An exposed beta strand poses a double chemical problem for a binder. Its backbone amides and carbonyls need hydrogen-bond partners at the right spacing, while its side chains, some greasy and some charged, each need a suitable neighbour. The site here was a strand-rich surface on a T9SS type A sorting domain-containing protein from Aquiflexum lacus, and the binder was a 65-residue miniprotein. Every structure and binding effect described here was predicted by computer, not measured.

Target sequence: REITMYRELPPGEILIYPNPGREESNILVQLSGPGKVEIRIFDATGRLVYEEKEKQEGSFVRNLDLRGLSAGMYQVIVNSGNEVMTGRLVKEE

Starting binder: MRRFKLDVGEYSSDYYVIVVQYDGRVLIYFTSNPRIVEKLREYAGREYTEEELEDILEKVLEEVQ

Here is the predicted structure of the unmutated complex.
């Protein structure tokens, strides 16, 4: 009983951990299909603070360096063409 | 056939996450025991068969008792 099932991450969803994060966090993405994936992160004022694009399929993990970001709330948006996945990231001091 | 991937990491202040990816599915498990994560990290980043993964988990759970 040392390990507990939390859940299955369905296609079309993301998981951000740790959240809150301090120096780094990860975005786990479960795509519904292969495609060109765009990851954008916006701060609380709507300003873009992170952007990348790459081809992906299935599930993958992206490590984020948070050390340059102010503490606060961020919106993570992952767009793969046919679907948009969103999540909220909280950065702590 | 090796189709299982294992990753581990921090989830929150009190919990660690174990991520198992296989055959288009993503399963997420929690543990509050850092020793389990420490041992599992040795196996992260590689692909395994189902039997190999089961053996790894059994071995790790025995070692941290």

In the starting model, the binder's third strand paired with the target backbone between T4 and L9. Its first two strands reached the target's Y17, P18 and L28, and its helices met the target's E2 and I3. A script chose the swaps, building each mutant on the running best.

The first mutant, G24->N/L27->Q, left predicted binding essentially unchanged. The binder's loop residue 24 kept its backbone hydrogen bond to the target's Q30. On the third strand, leucine had lain against the target's M5 and E8, whereas glutamine held only M5. The starting design remained the running best.

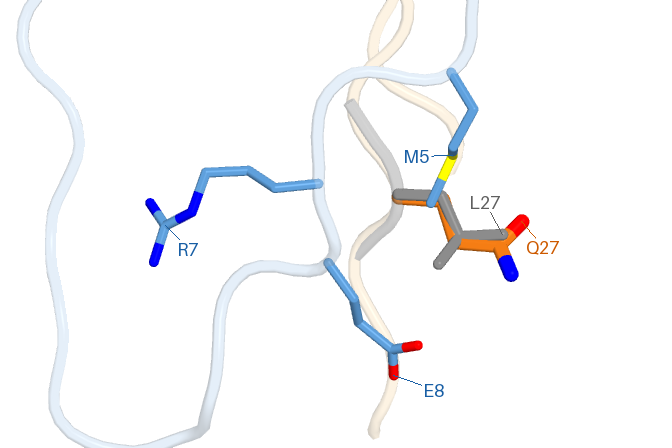
The L27->Q swap beside target M5, R7 and E8, with the old side chain in gray, the new one in orange and target residues in blue. Throughout, dashed lines are the polar contacts of just the one model drawn; a bond that most other predictions lack is treated as absent in the text.

I18->W/I28->V underperformed badly in silico. The binder's I18, on the second strand, had touched the target's I3. Its I28 had paired with the backbone of target Y6 and R7 while packing against Y6 and L15. The mutant yielded no reliable complex, so crowding by tryptophan and lost packing from valine were both possible causes.

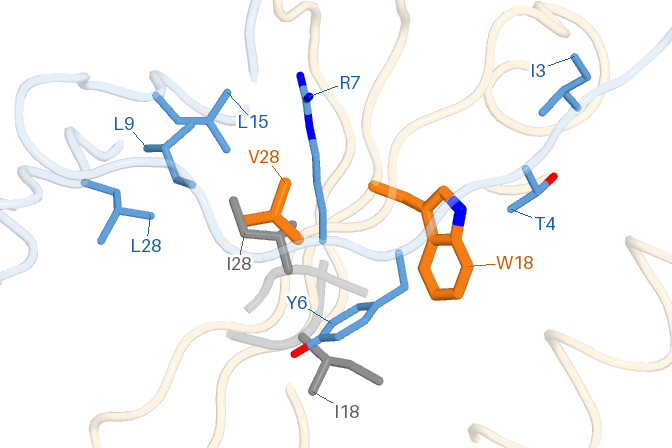
I18->W/I28->V among target I3, T4, Y6, R7, L9, L15 and L28.

N33->R came out level in the prediction and was not kept. This loop asparagine had only grazed the target's E2, and arginine formed a salt bridge with it. Elsewhere, the binder's Y11 lost contact with target Y17. An exposed ion pair competes with water, which may be why the bridge brought no net gain.

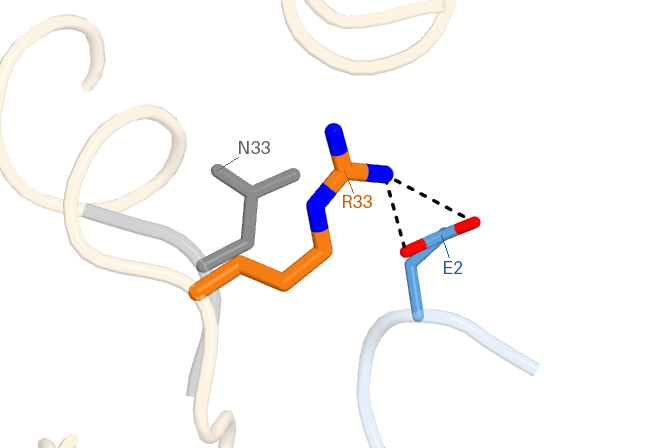
N33->R next to target E2.

With Y29->L, predicted binding was sharply reduced. The third-strand tyrosine had covered the target's I3, T4 and M5; leucine touched I3 and Y6 instead. The binder's F30 gained a backbone bond to target M5, while its I18 and V19 lost their packing. This suggested that the broad ring had helped hold the paired strands in position.

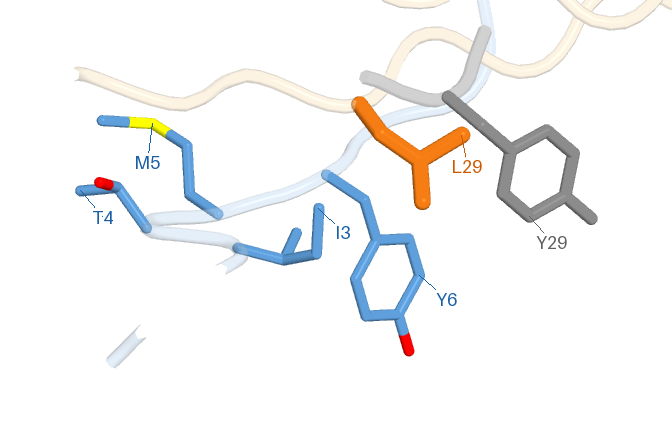
Y29->L with target I3, T4, M5 and Y6.

I36->M also fell far behind in the prediction. Isoleucine on the first helix had rested against the target's E2 and I3, and with methionine no dependable pose emerged. Both are hydrophobic, so the compact, branched shape may have mattered, either at the interface or within the binder's own fold.

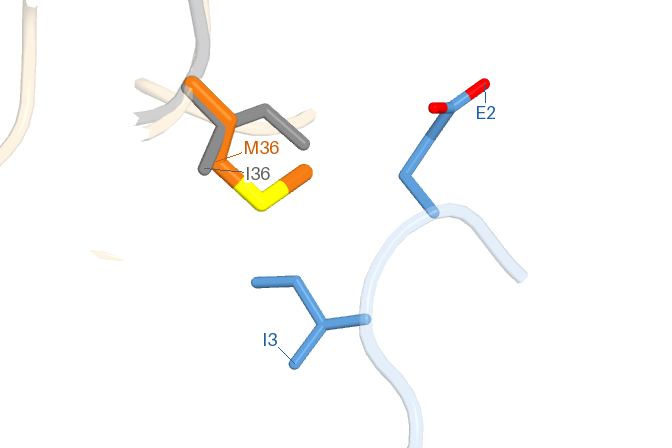
I36->M laid onto the earlier design's pose, near target E2 and I3.

R25->Q underperformed by a wide margin in silico. At the start of the third strand, arginine had packed against the target's E8 and formed a salt bridge with it. Glutamine is shorter and uncharged, and the model could no longer place the binder with confidence. This charge pair plausibly secured one end of the strand pairing.

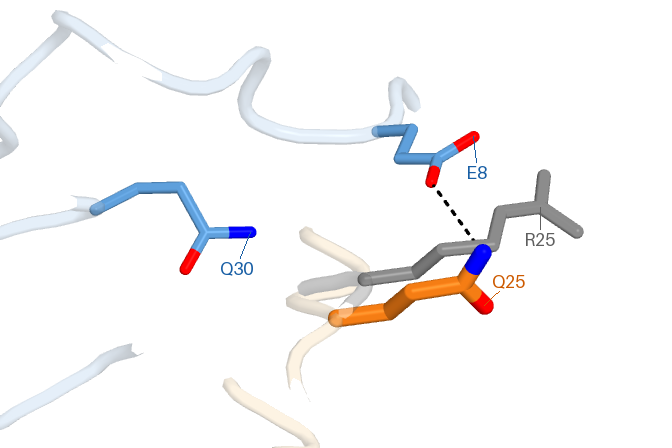
R25->Q beside target E8 and Q30.

Predicted binding was reduced for L27->Q/N33->A. This time glutamine left the target's M5 and E8 for Y6, while alanine settled against target E2. The binder's F30 gained a backbone bond to M5, and its R25 stopped packing on E8, hinting at a displaced strand. L27->Q had been tolerated in other company, so either alanine or the combination may have been responsible.

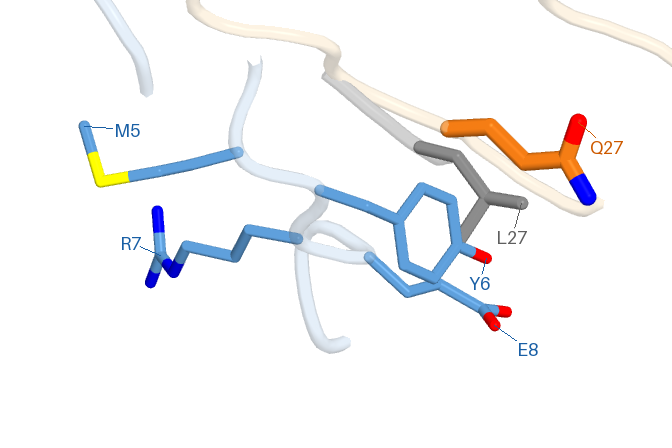
L27->Q with target M5, Y6, R7 and E8.

V17->I/V26->A outperformed the starting design in silico and became the running best. On the second strand, isoleucine kept valine's contact with the target's Y17. On the third, alanine gave up packing against target L9 and Q30 but retained L28 and the backbone bond to L9. New hydrogen bonds linked the backbone of binder A26 to target Q30, and that of G24 and R25 to target S59, although binder Y11 lost its bond to N19. The smaller side chain may have let the backbone approach more closely, but neither swap was tested alone.

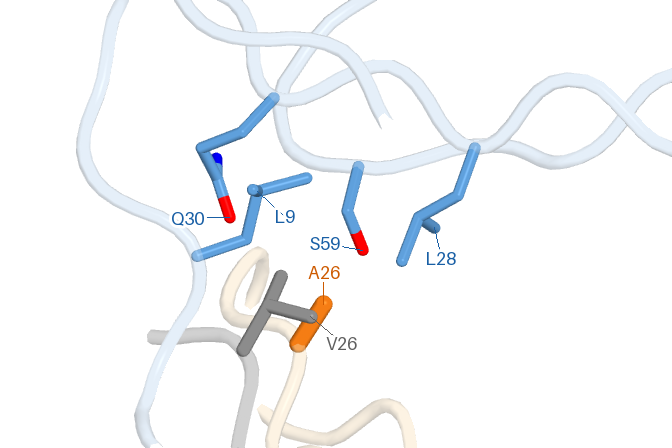
V26->A among target L9, L28, Q30 and S59.

Q21->D drastically reduced predicted binding. The second-strand glutamine had hydrogen-bonded to the target's S59, including its backbone, and the aspartate mutant had no trustworthy pose. A short, negatively charged side chain was probably hard to accommodate so near the target's nonpolar L28 and V61.

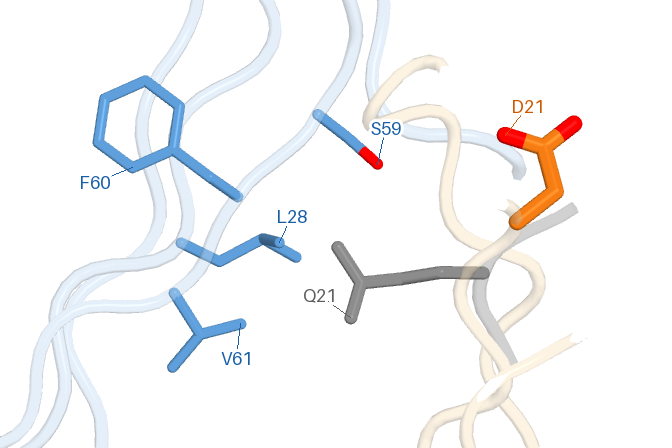
Q21->D laid onto the earlier design's pose, near target L28, S59, F60 and V61.

E10->P/Q21->L came out ahead in the prediction and was carried forward. Proline, in the first strand, touched the target's P18 as glutamate had. Leucine only brushed target L28, S59, F60 and V61, and glutamine's hydrogen bonds disappeared, as did those from binder G24 to S59 and A26 to Q30. The contacts did not explain the gain, and credit could not be divided between the swaps. The result did suggest that aspartate's trouble had been more than lost hydrogen bonds.

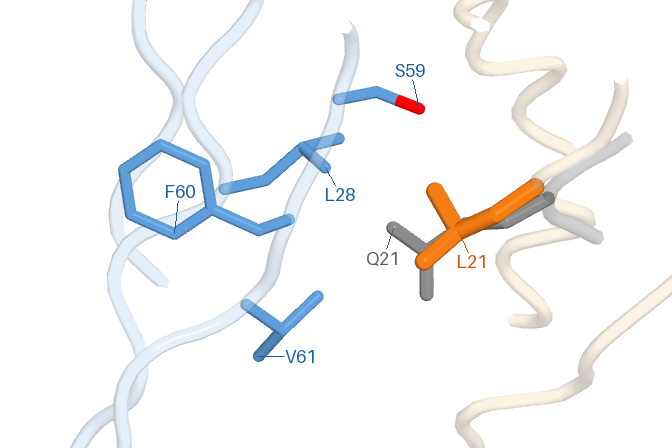
Q21->L with target L28, S59, F60 and V61.

I17->F underperformed the running best in silico. Isoleucine had touched the target's Y17, and phenylalanine reached Y6 and L15 as well. However, the binder's Y11 lost its packing against L15 and Y17, and R25 lost its bond to target S59. The larger ring seemed to gain contacts at a neighbour's expense.

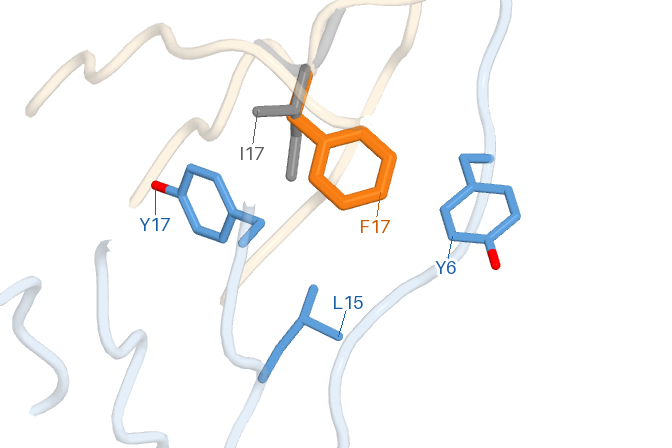
I17->F among target Y6, L15 and Y17.

For V19->I/Y29->F, predicted binding was about the same, and the running best stayed. Isoleucine kept the second strand's contacts with target Y17 and L28, while phenylalanine covered I3, T4 and M5 just as tyrosine had. Set beside the leucine result, this implied that position 29 needed the ring more than the hydroxyl.

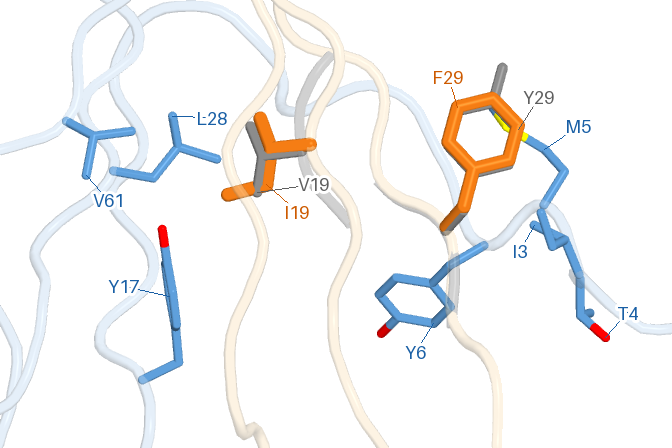
V19->I/Y29->F with target I3, T4, M5, Y6, Y17, L28 and V61.

G24->H/F30->Y came out behind in the prediction. Histidine kept the loop's backbone bond to target Q30 and added contact with G58. Tyrosine preserved phenylalanine's backbone pairing with target T4 and its packing against Y6. The binder's I28 lost contact with that same Y6, a possible cost that could not be pinned on either swap.

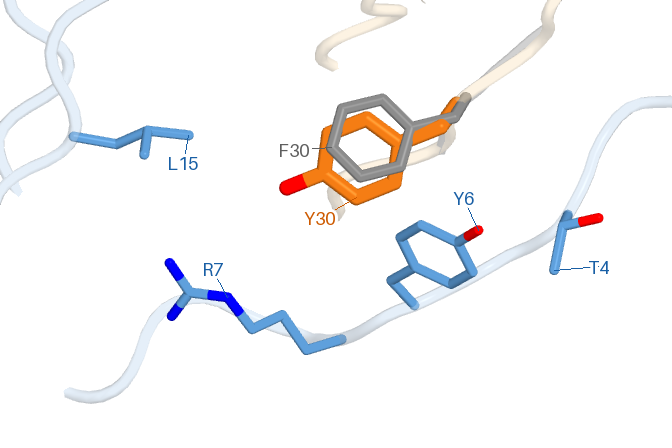
F30->Y beside target T4, Y6, R7 and L15.

R3->M improved predicted binding and gave a new running best. Neither side chain at this loop position made lasting contact with the target, though the hydrogen bond from binder A26 to target Q30 returned. Any effect was presumably indirect, and the contacts left its cause unclear.

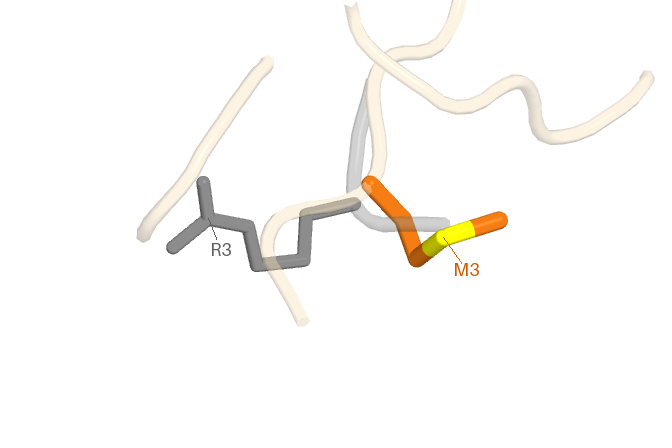
R3->M, with no target residue close enough to be drawn.

Y29->L/L61->F ended far behind the running best in the prediction. Phenylalanine on the second helix added target I3 to leucine's contact with E2. At position 29, leucine again traded target T4 and M5 for Y6, and binder F30 again bonded to the M5 backbone. The echo of the single Y29->L mutant pointed to the missing ring as the likely cause.

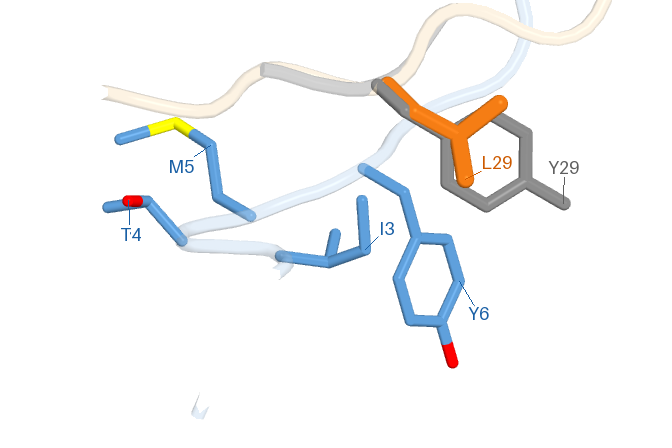
Y29->L with target I3, T4, M5 and Y6.

Predicted binding dropped steeply with A26->R/T31->R. Both positions lay on the third strand: alanine had fitted against the target's L28 and bonded to L9 and Q30, while threonine had bonded to the E2 backbone and touched I3. No credible complex was found. Either long, charged side chain could have obstructed the close approach that strand pairing requires.

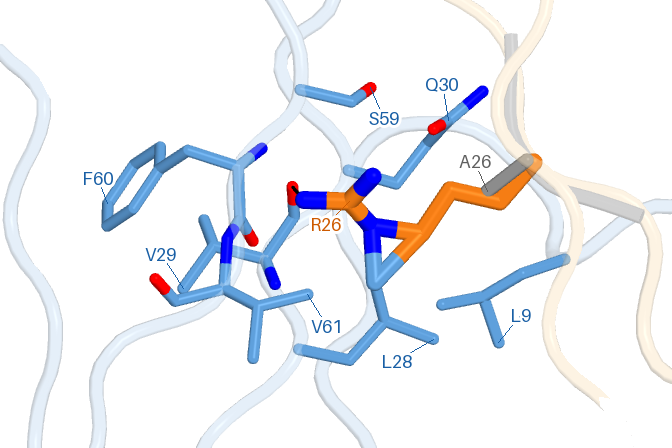
A26->R among target L9, L28, V29, Q30, S59, F60 and V61.

I28->Y heavily underperformed in silico. The binder's isoleucine had nestled among the target's Y6, L9, L15 and L28. Tyrosine kept L9 and L15 and picked up R7, but lost Y6 and L28, along with the backbone pairing to Y6. The ring was probably too large for this hydrophobic cluster and pried the strands apart.

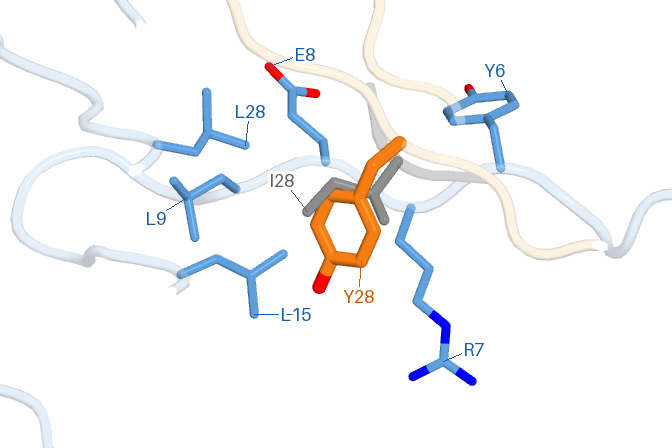
I28->Y among target Y6, R7, E8, L9, L15 and L28.

The overall best was therefore the design carrying R3->M/E10->P/V17->I/Q21->L/V26->A. It came out far ahead of the starting binder in the prediction, with a confidently modelled interface.

Final binder: MRMFKLDVGPYSSDYYIIVVLYDGRALIYFTSNPRIVEKLREYAGREYTEEELEDILEKVLEEVQ

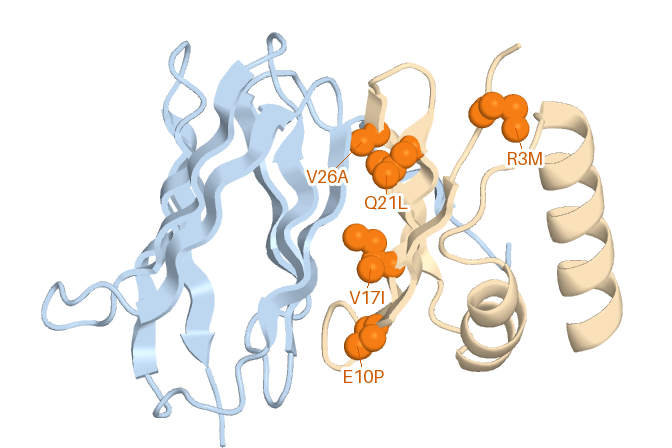
The final complex, with the target in pale blue, the binder in pale orange and the side chains that differ from the start as orange spheres.

For this target, the predictions favored an undisturbed strand pairing, with binder residues 26, 28 and 30 bonded to the target backbone from T4 to L9. Along that strand, they favored arginine at 25 opposite the target's E8, isoleucine at 28 in the cluster around Y6 and L15, and an aromatic ring at 29 over I3, T4 and M5. Around it, they favored the branched I36 against the target's I3 and a modest aliphatic residue at 17, alongside binder Y11, against the target's Y17. A small residue at 26, proline at 10 and leucine at 21 did well, though only as parts of paired swaps, and methionine at 3 helped without steady target contact.

The predictions disfavored aromatic bulk at 17 or 28, leucine at 29, methionine at 36, aspartate at 21 and removal of the charge at 25. Extra contacts alone were a poor guide, especially when they came with a shifted strand or a displaced neighbour.